# Minibinder substitutions against a diguanylate cyclase and metal dependent phosphohydrolase

The target was a diguanylate cyclase and metal dependent phosphohydrolase from Bacillota, possibly a single domain of that protein.

Target sequence: MLLVNLYNVAKCVLAHHEKYDGTGHPLGLKGKEIPVIARIINVADSYDVMTHDRVYKKAIKKDDAIRELKRCSGSQFDPDIVEHFIKHIK

Starting binder sequence: SSARLASQIQDVLRDAVENGEITAAIARRRLERLLANAPPDEDPYMIHFLRKIIKRPPTIVAILRALQ

Structure prediction before any mutation:
Amino acid sequence: MLLVNLYNVAKCVLAHHEKYDGTGHPLGLKGKEIPVIARIINVADSYDVMTHDRVYKKAIKKDDAIRELKRCSGSQFDPDIVEHFIKHIK
Amino acid sequence: SSARLASQIQDVLRDAVENGEITAAIARRRLERLLANAPPDEDPYMIHFLRKIIKRPPTIVAILRALQ
Repeated sequence: MLLVNLYNVAKCVLAHHEKYDGTGHPLGLKGKEIPVIARIINVADSYDVMTHDRVYKKAIKKDDAIRELKRCSGSQFDPDIVEHFIKHIK
Repeated sequence: SSARLASQIQDVLRDAVENGEITAAIARRRLERLLANAPPDEDPYMIHFLRKIIKRPPTIVAILRALQ
């Protein structure tokens, strides 16, 4: 049910620095323990950071950012979310 | 207040997923209004998270729908 996947957004705020392999913080949540919105934001935010110029860092090309998302798929990022994200932005 | 804002964000995202891409555009506008009207004492982490959501509402809605 969609509602189960969108439950408490406050938990998403606390969990959006968790990594899919359980090496993140503050709780060390692993896999699907991480709220779905937090897993999506983790991927989308990382892509935005890579592809936009910052004061001290130049943007990388879209294809290079996609390669980085794929490289970190299963470790930092949920593989299913990476797959759907890449399809969406193409 | 943080619980109230979180509930409002959930409602906006749930409605957008159930009603498709047209409501993704509406969801962005509603989330932007929530951000603009957030009380000054609102949790900074919630405000930061809301900003991340409003950057890509169509993307978030599309992925949530695909995962159903």

Every structure and every effect on binding described here was predicted by computer, not measured.

## 1. Q68Y

We begin at the binder's last residue, where Q68Y was predicted to weaken binding sharply. The glutamine sat in a loop and only grazed the target's L2. With tyrosine there, the complex could not be modelled reliably, and so faint an original contact does little to explain why. The starting design remained the parent sequence, the best design so far and the basis for the next variant.

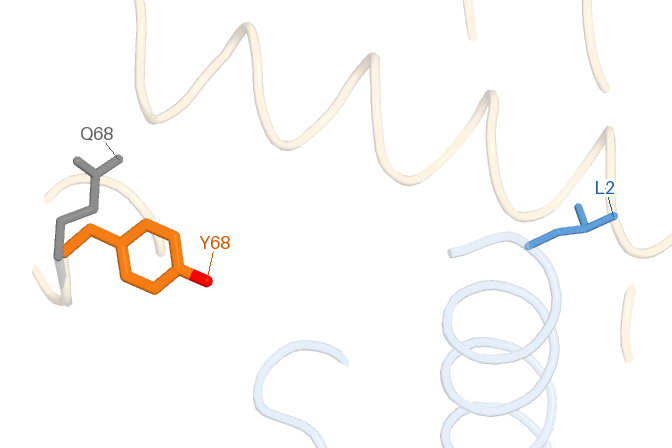
Q68Y beside the target's L2, with the old side chain in gray, the new one in orange and target residues in blue. Dashes in these pictures mark polar contacts in a single prediction; the discussion ignores those that don't recur across predictions.

## 2. A66V

With A66V, in the binder's third helix, predicted affinity fell steeply. The alanine had rested against the target's H84, whereas the valine variant had no dependable placement on the target. Valine branches close to the backbone and suits helices less well, so either crowding or helix strain may have been responsible. Alanine stayed.

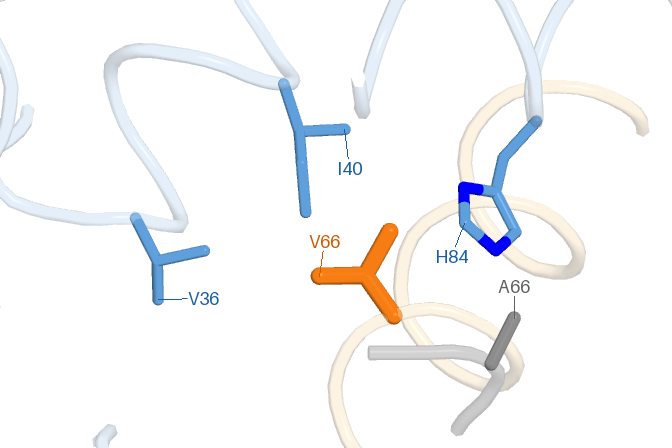
A66V with the target's V36, I40 and H84.

## 3. L13V

In the first helix, L13V made predicted binding much weaker. The leucine had only brushed the target's L6 and I37, yet shortening it left the binding arrangement uncertain. One possibility is that its length helped support the binder's own helices. We kept leucine.

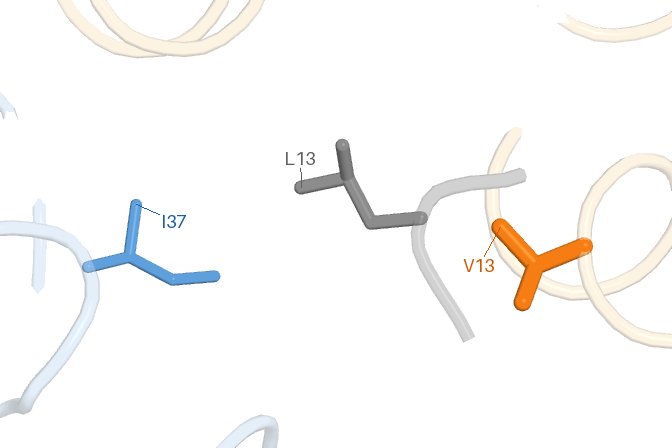
L13V near the target's I37, with the variant overlaid on the earlier design's pose.

## 4. L67F

Predicted affinity dropped a long way with L67F. This leucine, near the end of the third helix, made glancing contact with the target's V36, D80, I81 and H84. A rigid aromatic ring may have been hard to accommodate there, although the variant's position was too uncertain to show a clash. The parent sequence was unchanged.

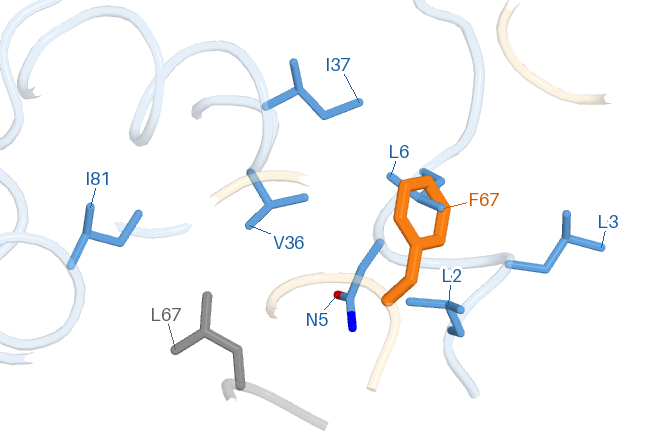
L67F overlaid on the earlier design's pose, among target residues including L6, V36, I37 and I81.

## 5. R56Y

R56Y, midway along the third helix, was predicted to strengthen binding. The arginine had formed a salt bridge with the target's D48. Tyrosine gave that up, but lay across the target's I41, A44, D45 and D48 and made a hydrogen bond to D45. Nearby, the binder's I53 came into contact with the target's I41, while the binder's F49 lost the target's I37.

Why might that trade pay off? This patch mixes nonpolar and acidic side chains, and tyrosine can serve both, with a ring to cover the first kind and a hydroxyl for the second. The variant became the parent sequence.

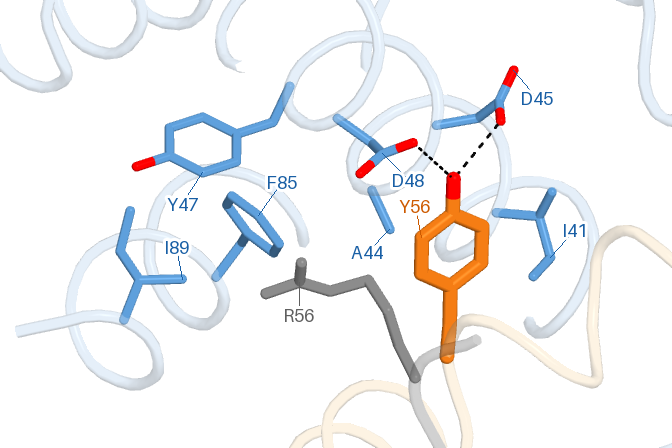
R56Y among target residues including I41, A44, D45 and D48.

## 6. L13A

Back in the first helix, L13A gave far weaker predicted binding. In the new parent sequence, L13 lay against the target's Y7, and alanine kept that contact. The differences came elsewhere. The binder's Y56 and I60 both lost the target's I41, although the binder's F49 reached it and its Q10 gained a hydrogen bond to the backbone of the target's Y7.

Both shorter side chains had now fared poorly, which suggests that leucine's bulk helped hold the wider interface in place. It was retained.

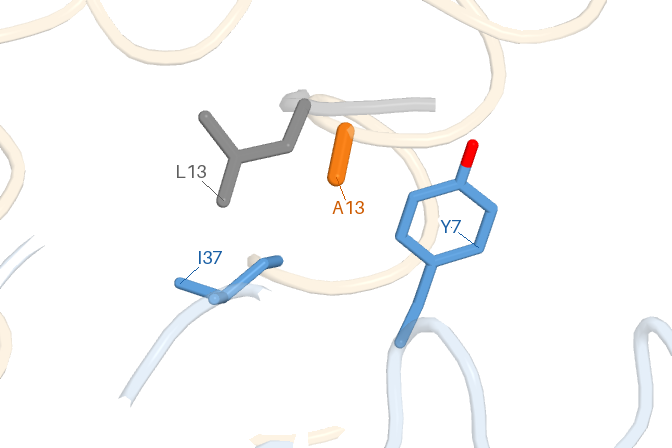
L13A with the target's Y7 and I37.

## 7. F49N

Predicted affinity fell with F49N. From the third helix, the phenylalanine had covered the target's V9, C12, V13 and H16, and of these asparagine reached only V13. The binder's K52 also lost its packing against the target's H16, I41 and D45. There were gains, as the binder's I53 met the target's C12 and V13 and its I60 met I37, but these apparently could not replace a broad ring on a largely nonpolar surface. Phenylalanine stayed.

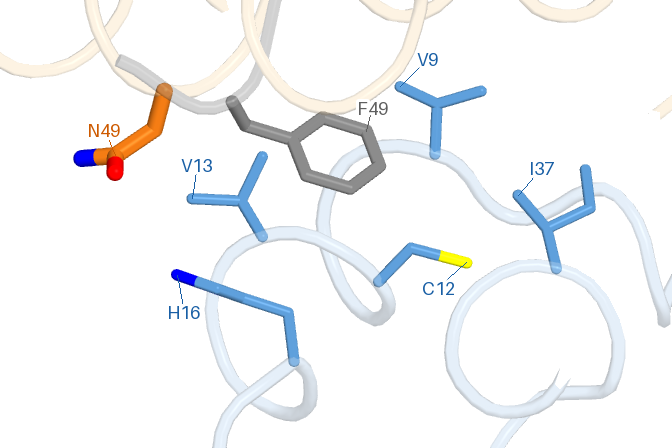
F49N with the target's V9, C12, V13, H16 and I37.

## 8. F49L

F49L, at the same position, was also predicted to weaken binding. Leucine held on to the target's C12 and V13 but missed V9 and H16. The binder's K52 lost the target's H16, and its Y56 and I60 lost I41. Taken with asparagine, this suggests that being hydrophobic was not enough, and that the size and flat shape of the ring mattered. The parent sequence kept F49.

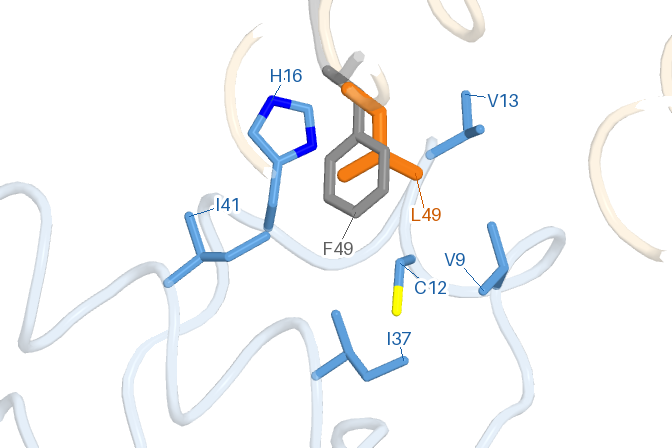
F49L with the target's V9, C12, V13, H16, I37 and I41.

## 9. I53F

One helical turn further on, I53F lowered predicted affinity greatly. Isoleucine had sat against the target's I41, which the phenylalanine only skimmed, and the binder's Y56 and I60 lost that residue too. So a larger side chain gave less contact, perhaps because it disturbed the cluster around I41. We kept isoleucine.

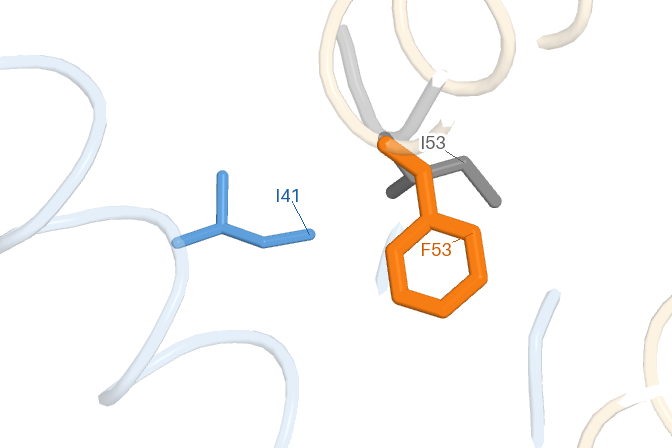
I53F beside the target's I41.

## 10. Y56E

Predicted binding was weaker with Y56E. Glutamate still touched the target's I41 and A44, but lost the contacts with D45 and D48, including the hydrogen bond. It also put a negative charge near those aspartates, which probably repelled it. Tyrosine had now done better here than both a positive and a negative side chain, and it remained.

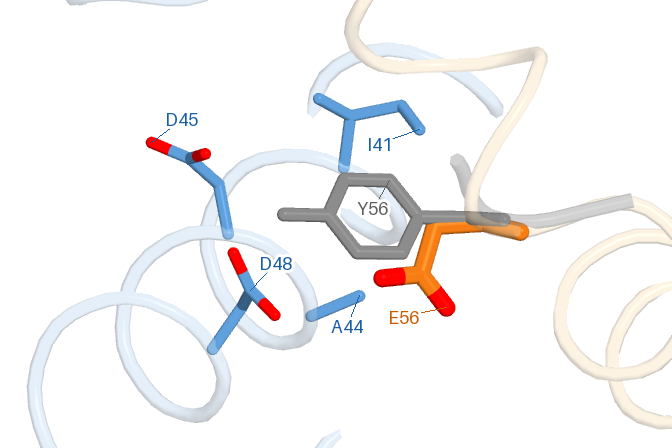
Y56E with the target's I41, A44, D45 and D48.

## 11. Y45E

With Y45E, early in the third helix, predicted affinity rose. The tyrosine had only grazed the target's V13, while glutamate made light contact with V13, H16 and H17. Contacts this faint do not settle the cause. A carboxylate may suit the neighbourhood of the histidines, or an exposed edge may simply favor a polar residue. This variant, carrying R56Y+Y45E, became the parent sequence.

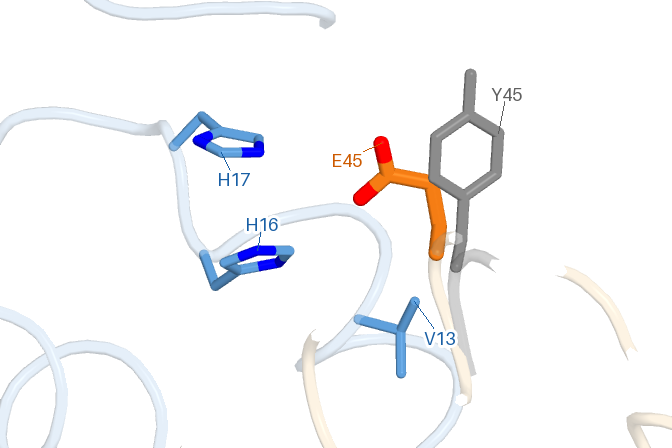
Y45E with the target's V13, H16 and H17.

## 12. L64I

L64I left predicted binding about the same. Late in the third helix, leucine had contacted the target's V36, I37 and I40. Isoleucine kept I37 and I40 but lost V36, while the binder's I60 picked up I37. This hydrophobic patch seemed to accept either shape, and with no clear gain, leucine stayed.

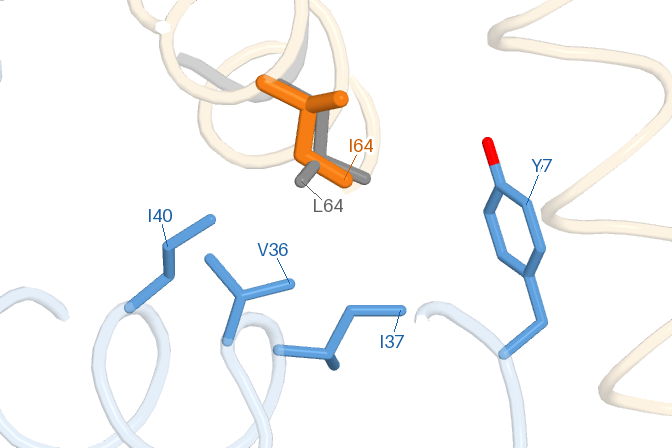
L64I with the target's Y7, V36, I37 and I40.

## 13. E45L

Returning to position 45, E45L was predicted to weaken binding. Leucine brushed only the target's V13, as tyrosine had, and no longer reached H16 or H17. Elsewhere, packing was lost between the binder's V17, K52 and L64 and the target's Y7, D45 and I37, respectively. Glutamate had outperformed both an aromatic and an aliphatic residue, consistent with a preference for a polar or acidic group near the histidines. It was kept.

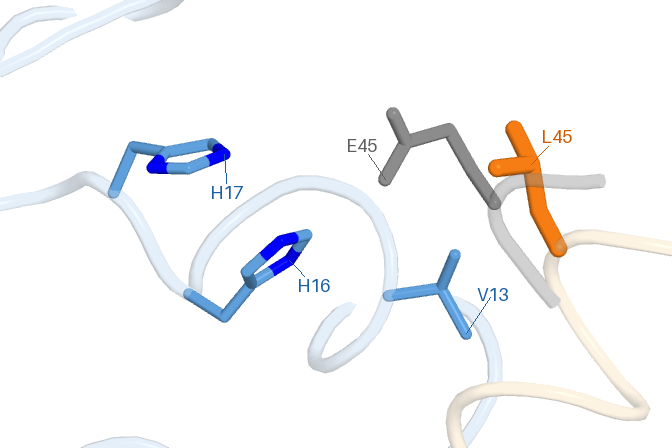
E45L with the target's V13, H16 and H17.

## 14. K52E

The charge reversal K52E caused a large fall in predicted affinity. In the third helix, the lysine had lain along the target's H16, I41 and D45, forming a salt bridge with D45. The glutamate variant could not be placed with any certainty. Turning that attraction into repulsion is the likely reason, and lysine remained.

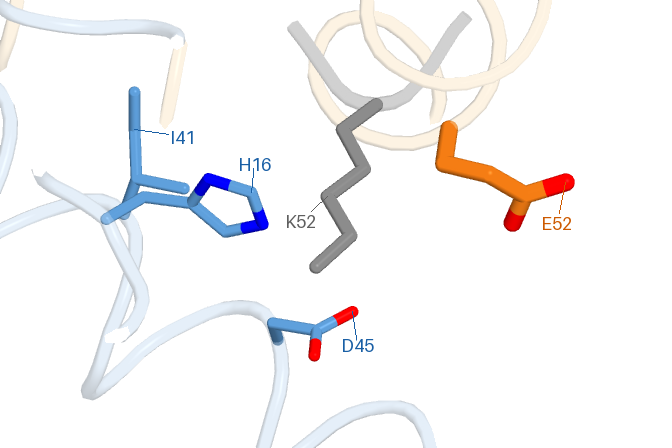
K52E with the target's H16, I41 and D45.

## 15. A6L

A6L, in the first helix, made predicted binding far weaker. Both alanine and leucine touched the target's V9 and A10, but their neighbours shifted. The binder's I9 lost the target's V9, and its Q10 lost a hydrogen bond to the V9 backbone. The binder's R14 moved from the target's Y7 to L3, and its F49 gained I37. The extra bulk probably displaced the first helix from a close fit, and we kept alanine.

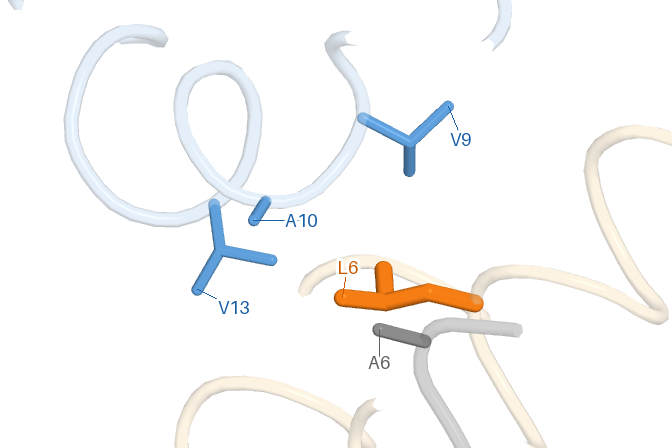
A6L with the target's V9, A10 and V13.

## 16. I9W

Predicted affinity fell with I9W, also in the first helix. Isoleucine had contacted the target's V9, whereas tryptophan met C12 instead. The binder's Q10 gained contact with the target's L6 and traded its hydrogen bond to the V9 backbone for bonds to the backbones of L6 and Y7. The binder's R14 and V17 both lost the target's Y7. The large ring seems to have shifted the helix into a less favorable position, and isoleucine stayed.

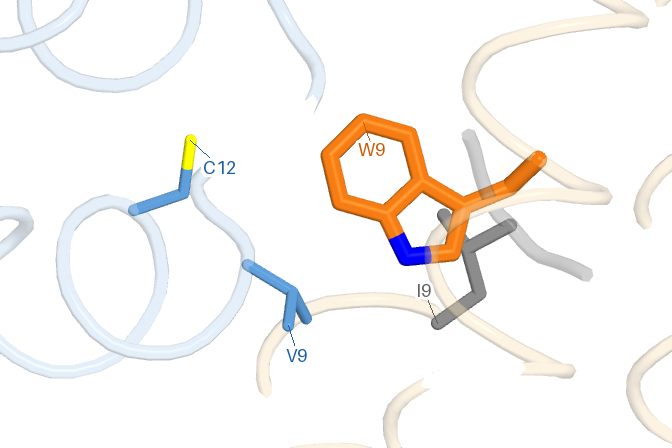
I9W with the target's V9 and C12.

## What this target wants from a binder

The best design overall carried R56Y+Y45E. Its predicted binding was much stronger than that of the starting design, and its interface was modelled with confidence.

Final binder sequence: SSARLASQIQDVLRDAVENGEITAAIARRRLERLLANAPPDEDPEMIHFLRKIIKYPPTIVAILRALQ

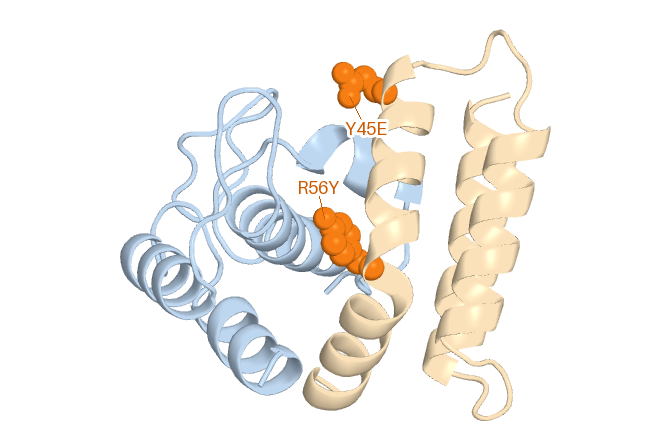
The final complex, with the target in pale blue, the binder in pale orange and the side chains changed by R56Y+Y45E as orange spheres.

The binder's third helix carried most of the interface. The predictions favor phenylalanine at 49 over the target's V9, C12, V13 and H16, and isoleucine at 53 against the target's I41. Facing the acidic patch at the target's D45 and D48, they favor lysine at 52 and tyrosine at 56. Glutamate is preferred at 45, near the target's histidines, and either leucine or isoleucine serves at 64. The binder's K55, T59, I60 and I63 also met the target, at D48, H88, I41 and F85 respectively, but were never varied.

The first helix met the target's stretch from Y7 to A10. There the predictions favor a small alanine at 6, isoleucine at 9 and a full-length leucine at 13.

They argue against negative charge at binder positions 52 and 56, smaller side chains at 13 and 49, and added bulk at 6, 9, 53 and 66. Aromatic replacements at 67 and 68 were also disfavored, even though the original residues had only a light hold on the target.